The target is a phage tail assembly protein from Betaproteobacteria: MTKITLKKPIKTPSGEVKAITLTREPTRRDLKAAQQITSNEEDQVWHMICSLSAEKLTIEDTEELTLADMRQVMDTFRKVSGLGD

The starting antibody Fv, with heavy and light chains each numbered sequentially: VH: EVQLVESGGGVVQPGRSLRLSCAASGFRLFFFDMHWVRQAPGKGLEWVAVILAYIDKSYYADSVKGRFTISRDNSKSTLYLQMNNLRAEDTAVYYCARPKAGDDPEYWNIIKGLEYWGQGTLVTVSS VL: QSVLTQPPSVSAAPGQKVTISCSGSSSNIGADYVSWYQQLPGTAPKLLIYDNNKRLSGIPDRFSGSKSGTSATLGITGLQTGDEADYYCGTWDDSLNTFVFGGGTKLTVL

Predicted structure:
């Protein structure tokens, strides 16, 4: 379980989100599910992040991240998943 | 192992165009900023461009701005440098480079040291 | 004239110590992390030091980096003939929105 505290909280329909919590490591099943949704690698990663999030984020919610927070979230996902290796 | 291999260099006349490629292996290109750096014969290193991970935001040295375009194709694990309106002063060995992965995932840092370099590809702009 | 200024050359005998300076400004060295590169003749550059003073894995501890104000320094102790190379500092410049290298320093081991 890895928590990413946002520098600028985002507003969603269900309330303010101050952190993104990845509840577990992504699996091969998670990757396959994302690949069935889209062929775009960035979108696949966001689908996985959202599905792993304790905050139950939607793809639309992630569009409200600042670029700095987006980069922090993506770098953390790379480290947790090993997919950058 | 991480490897970067440049290709596409050659001899071209001034005013022409050339596209360089950098084949990346041993890592997923999507997750890393990628740089081009050049070195004119007998001269020092000159940074050329970077494309940021994730969002395809790019920055350029003033000497190439408006003439060169950095891009990438993550599905092919390939970085590109499109060089238009080439000049004699563009003659150089061109390297692609990947920065060190960050030690602190809480902070973005475009300025990490350039850890991996290709062997370079020579571009000669000559009449 | 490089944005980052390095001495064109330095020299010392085997076993001695040298320092290579890199002078910049508040918009580059004063604001951003410095990295150092070694380039042996006919080869691609090799990262030695990142984040001002951290050695890359596999780099001997006789290489060190430091930063004070708008200047950075590479230190090399126990000089070996294999250290004969060009050395570059590099950092981001907030004013230019570019990465910049120093002009390079040729180290000769006599």
């Amino acid at each position: 379980m890895t928590k990413i505290t946002l520098k600028k909280p985002i507003k969603t329909p269900s309330g303010e989100v101050k952190a993104i919590t990845l509840t577990r490591e992504p699996t091969r099943r998670d990757l396959k599910a994302a690949q069935q949704i889209t062929s775009n690698e960035e979108d696949q990663v966001w689908h996985m992040i959202c599905s792993l999030s304790a905050e139950k984020l939607t793809i639309e919610d992630t569009e409200e991240l600042t670029l700095a927070d987006m980069r922090q979230v993506m770098d953390t996902f790379r480290k947790v998943s090993g997919l950058g290796d | 192992e991480v490897q970067l291999v440049e290709s596409g260099g050659g001899v071209v006349q001034p005013g022409r165009s050339l596209r360089l490629s950098c084949a990346a292996s041993g890592f997923r290109l999507f997750f890393f900023d990628m740089h081009w750096v050049r070195q004119a014969p007998g001269k020092g290193l000159e940074w050329v461009a970077v494309i940021l991970a994730y969002i395809d935001k790019s920055y350029y040295a003033d000497s190439v701005k408006g003439r060169f375009t950095i891009s990438r194709d993550n599905s092919k694990s390939t970085l590109y440098l499109q060089m238009n309106n080439l000049r004699a002063e563009d003659t150089a060995v061109y390297y692609c480079a990947r920065p060190k992965a960050g030690d602190d995932p809480e902070y973005w840092n475009i300025i990490k040291g350039l850890e991996y370099w290709g062997q370079g590809t020579l571009v000669t702009v000559s009449s | 004239q490089s944005v980052l200024t390095q001495p064109p050359s330095v020299s010392a005998a085997p076993g001695q110590k040298v320092t290579i300076s890199c002078s910049g400004s508040s918009s580059n060295i004063g604001a951003d992390y410095v990295s150092w590169y070694q380039q042996l003749p006919g080869t691609a550059p090799k990262l030695l030091i990142y984040d001002n003073n951290k050695r890359l894995s596999g780099i001997p501890d006789r290489f060190s980096g430091s930063k004070s104000g708008t200047s950075a320094t590479l230190g090399i102790t126990g000089l070996q003939t294999g250290d004969e190379a060009d050395y570059y500092c590099g950092t981001w410049d907030d004013s230019l929105n570019t990465f910049v290298f120093g002009g390079g320093t040729k180290l000769t081991v006599l």

All structures here are computer models, and their binding effects are predicted rather than measured.

## Heavy Y54D

The heavy Y54D mutant is predicted to bind far more weakly than the starting design. This CDR-H2 tyrosine lies against target M70, R71, M74 and D75 and hydrogen-bonds to D75. With aspartate, no reliable binding pose emerges, probably because the ring is lost and a negative charge faces D75.

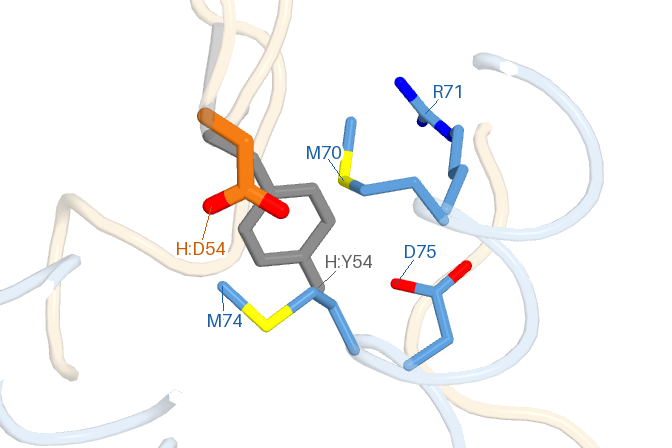
Heavy Y54D overlaid on the earlier pose, with the old side chain gray, the new one orange, and target M70, R71, M74 and D75 blue. In every panel, a dashed line is a polar contact in that particular model; the text follows the consensus of the predictions, so the two can differ.

## Heavy D33S

With heavy D33S, predicted affinity sinks far below that of the starting design. The CDR-H1 aspartate forms a salt bridge with target R71, which neutral serine cannot replace. The mutant cannot be placed with confidence, suggesting that this charge pair anchors the antibody.

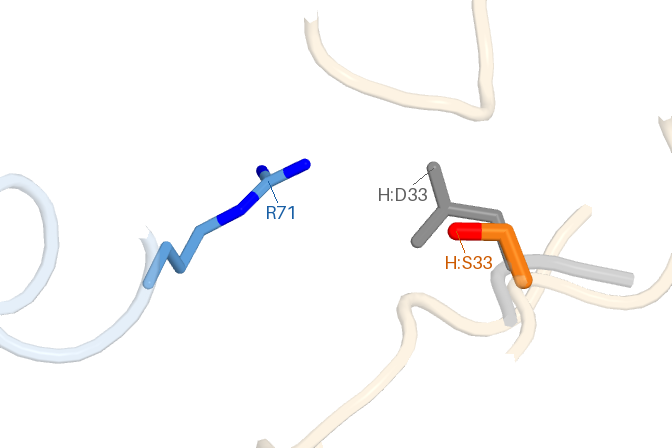
Heavy D33S beside target R71.

## Heavy F30K

Heavy F30K behaves in the model as a severely compromised binder. The CDR-H1 phenylalanine rests on target E41, E42, V45 and M74. Lysine could in principle pair with the glutamates, yet its pose is uncertain, so nonpolar packing appears to matter more here than charge.

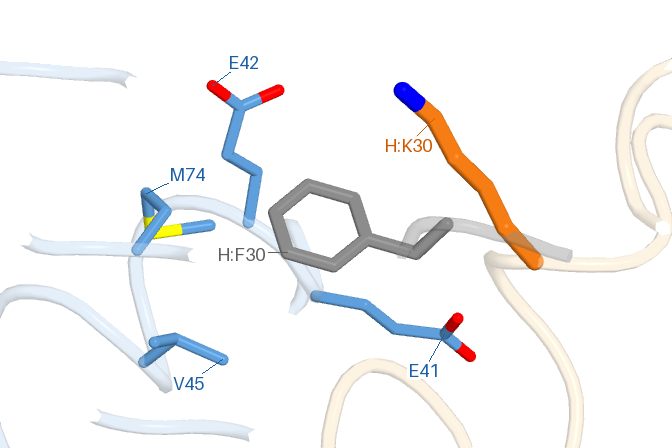
Heavy F30K with target E41, E42, V45 and M74.

## Heavy Y54S

For heavy Y54S, the computed change in binding is a large decrease. Serine keeps a hydroxyl but is probably too short to reach target D75 or cover M70, R71 and M74, and the complex has no dependable arrangement.

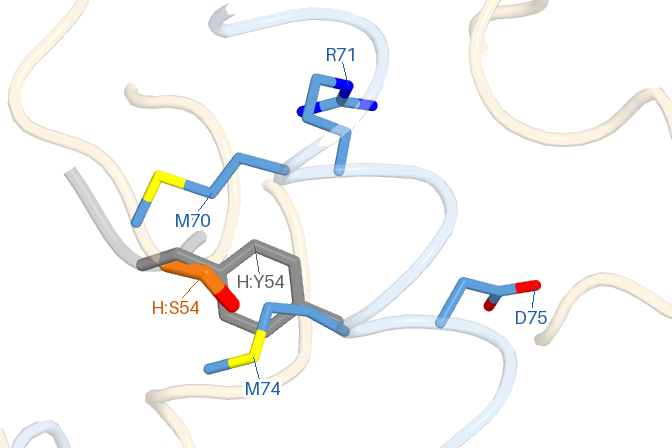
Heavy Y54S with target M70, R71, M74 and D75.

## Heavy F32S

Heavy F32S is predicted to reduce affinity. Phenylalanine at this CDR-H1 position touches target R78 and G84, spanning a helix and the terminal loop. Serine makes no lasting contact, presumably for lack of reach.

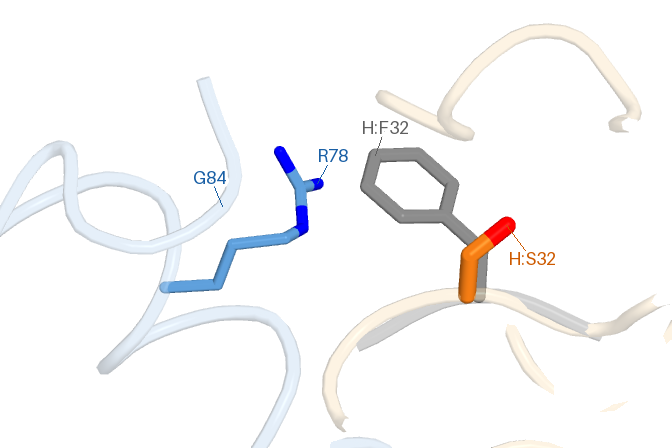
Heavy F32S near target R78 and G84.

## Heavy F32Y

The heavy F32Y mutant is a stronger predicted binder than the starting design. The ring keeps its contact with target G84, gives up R78 and gains a hydrogen bond to D85. Heavy R28 also settles against G84, and heavy Y54 bonds to the backbone of target D75. Tyrosine seems to suit this loop by adding a polar tip while preserving bulk. The mutation is carried forward.

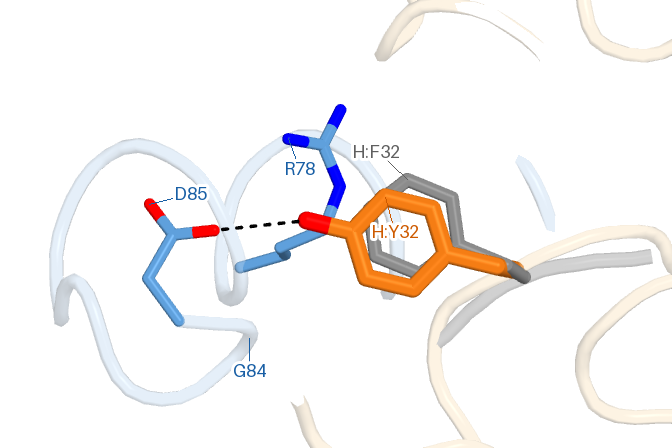
Heavy F32Y with target R78, G84 and D85.

## Heavy F30V

The expected affinity of heavy F30V falls far below that of the best design so far. Phenylalanine here covers target E41, E42 and M74, whereas valine yields no convincing pose. Taken with the lysine result, this suggests a need for a side chain that is large as well as nonpolar.

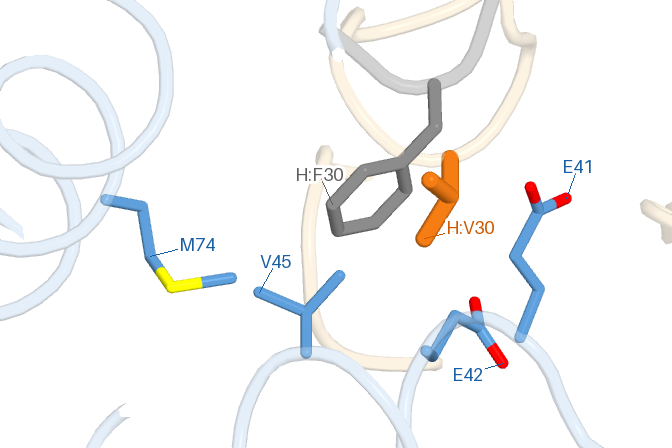
Heavy F30V with target E41, E42, V45 and M74.

## Heavy D103E

Heavy D103E is modelled as roughly equivalent to the best design so far. In CDR-H3, a hydrogen bond from the residue's backbone to target K79 gives way to packing against that lysine, while heavy Y54 picks up target M70. The charge is conserved and the exchanges apparently balance. The mutation is not kept.

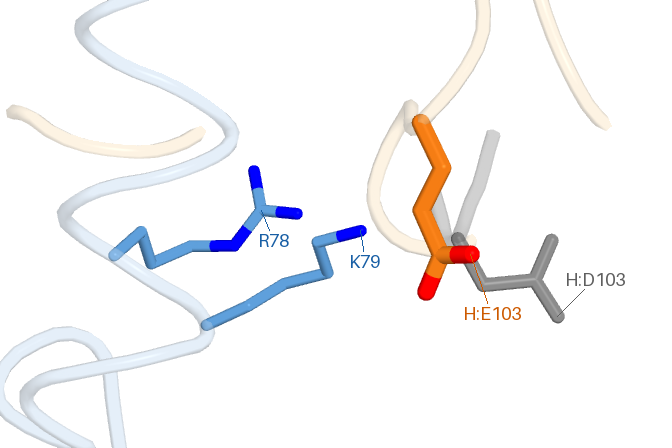
Heavy D103E near target R78 and K79.

## Heavy N109D

For heavy N109D, the computed change in binding is negligible. Both side chains at this CDR-H3 position only graze target R71, and heavy Y54 loses its bond to the backbone of target D75. The added charge forms no salt bridge, and asparagine is retained.

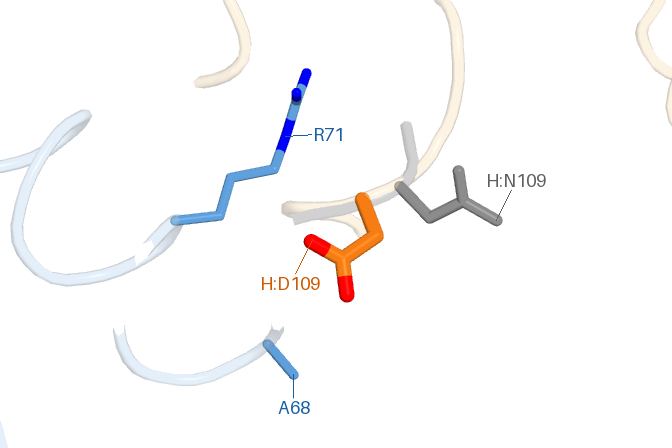
Heavy N109D near target A68 and R71.

## Heavy F31E

Heavy F31E is predicted to reduce affinity sharply. This CDR-H1 ring nestles among target F77, R78, L83 and G84, while glutamate leaves the binding mode unresolved. Burying a carboxylate beside F77 and L83 probably costs more than any attraction to R78 repays.

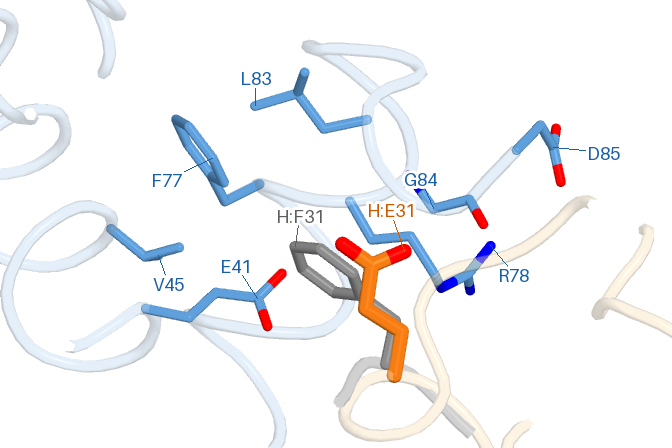
Heavy F31E overlaid on the earlier pose, with target residues including F77, R78, L83 and G84.

## Heavy F27R

The heavy F27R mutant is a weaker predicted binder than the best design so far. The CDR-H1 phenylalanine merely brushes target G84 and D85, whereas arginine lies against D85 and bonds to its backbone. However, heavy R28 loses its packing and backbone hydrogen bond with target G84, and heavy Y32 trades its bond to D85 for one to the G84 backbone. The disturbance to these neighbours seems to outweigh the new contact.

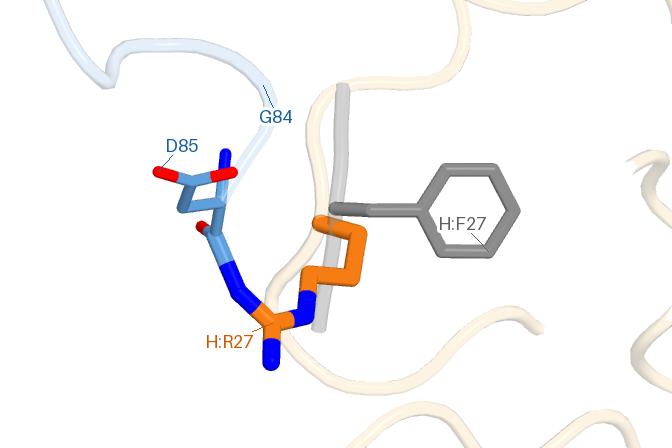
Heavy F27R beside target G84 and D85.

## Heavy Y54F

With heavy Y54F, modelled affinity drops below that of the best design so far. The ring still meets target R71, M74 and D75, but the hydrogen bonds to the side chain and backbone of D75 disappear. Since only the hydroxyl is removed, those bonds probably contribute in their own right.

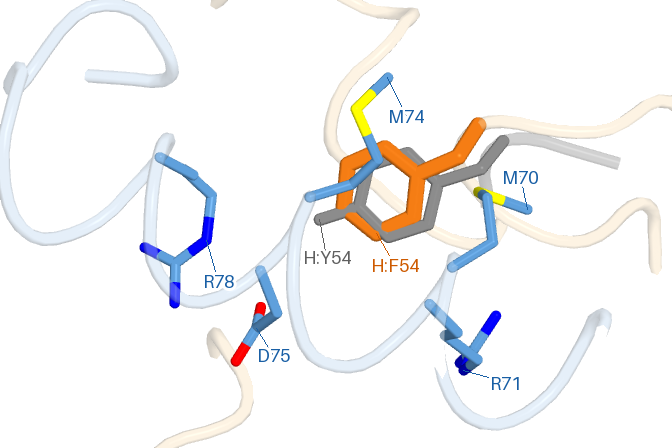
Heavy Y54F with target M70, R71, M74, D75 and R78.

## Heavy L52E

Heavy L52E behaves in the model as an improved binder and joins F32Y in the best design so far. Both leucine and glutamate at this CDR-H2 position make only glancing contact with target R71, and heavy Y54 loses its bond to the backbone of target D75. The contacts do not explain the gain, although longer-range attraction to R71 is possible.

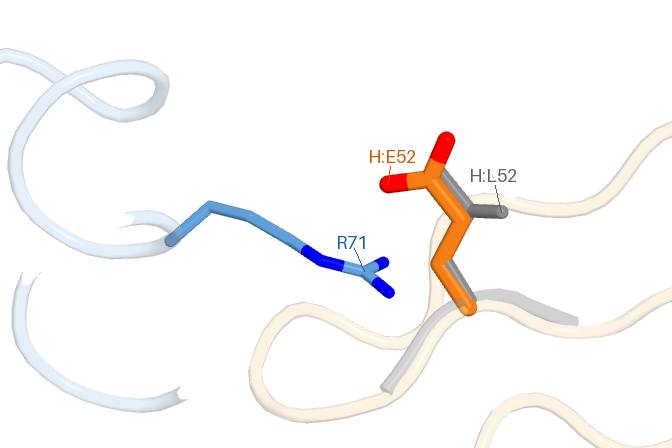
Heavy L52E near target R71.

## Heavy Y54R

For heavy Y54R, the predicted change in binding is a steep decrease. Tyrosine's fit against target R71, M74 and D75 gives way to an ill-defined pose. Arginine could pair with D75, but it lacks the aromatic ring and may be repelled by R71.

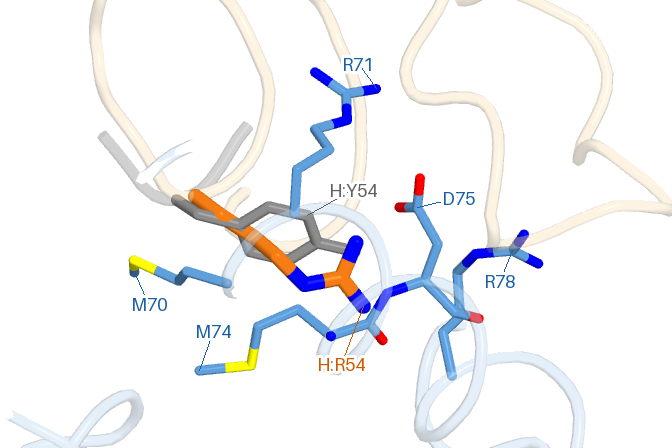
Heavy Y54R overlaid on the earlier pose, with target residues including R71, M74 and D75.

## Heavy Y54F in the presence of E52

Heavy Y54F, now made in the design carrying L52E, is predicted to reduce affinity greatly. Phenylalanine stays against target R71 and M74 but loses both the hydrogen bond and the packing with D75. This fuller separation may explain why the penalty is larger than before.

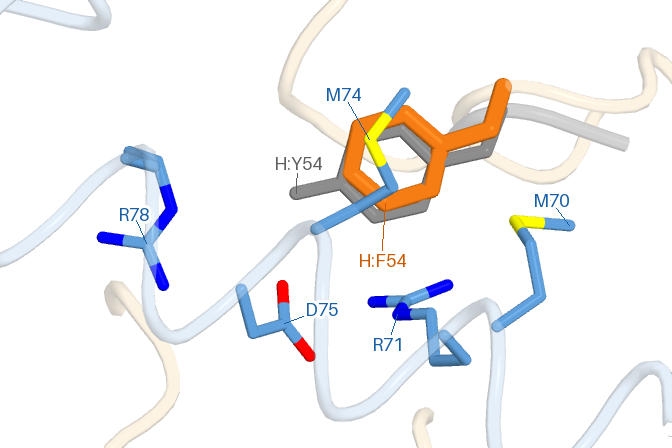
Heavy Y54F with target M70, R71, M74, D75 and R78.

## The resulting design

The best design overall carries heavy F32Y/L52E: VH: EVQLVESGGGVVQPGRSLRLSCAASGFRLFFYDMHWVRQAPGKGLEWVAVIEAYIDKSYYADSVKGRFTISRDNSKSTLYLQMNNLRAEDTAVYYCARPKAGDDPEYWNIIKGLEYWGQGTLVTVSS VL: QSVLTQPPSVSAAPGQKVTISCSGSSSNIGADYVSWYQQLPGTAPKLLIYDNNKRLSGIPDRFSGSKSGTSATLGITGLQTGDEADYYCGTWDDSLNTFVFGGGTKLTVL

It is predicted to bind far better than the starting design, with moderate confidence in the modelled interface.

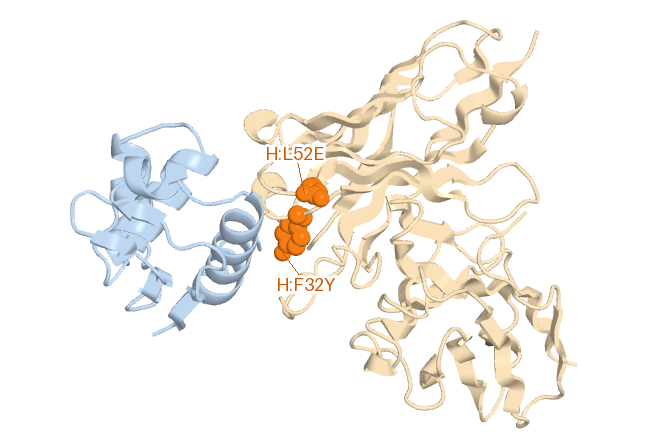
The whole final complex, with the target pale blue, the binder pale orange and the heavy F32Y/L52E side chains as orange spheres.

The predictions favor a heavy-chain surface of aromatic rings flanked by charge pairs. Heavy F30 covers target V45 and M74, and heavy F31 meets target F77 and L83. Heavy Y54 needs both its ring and its hydroxyl for the helix around target D75, with heavy I55 alongside on target L67 and M70. Tyrosine is also preferred at heavy 32, where it reaches target D85. Salt bridges join heavy D33 to target R71 and heavy R28 to target E41, and glutamate is favored over leucine at heavy 52. The roles of heavy R28 and I55 rest on modelled contacts alone.

The predictions argue against small or charged replacements for these rings, against removing the charge of heavy D33, and against new contacts that disturb the hold of heavy R28 and Y32 on the target's terminal loop.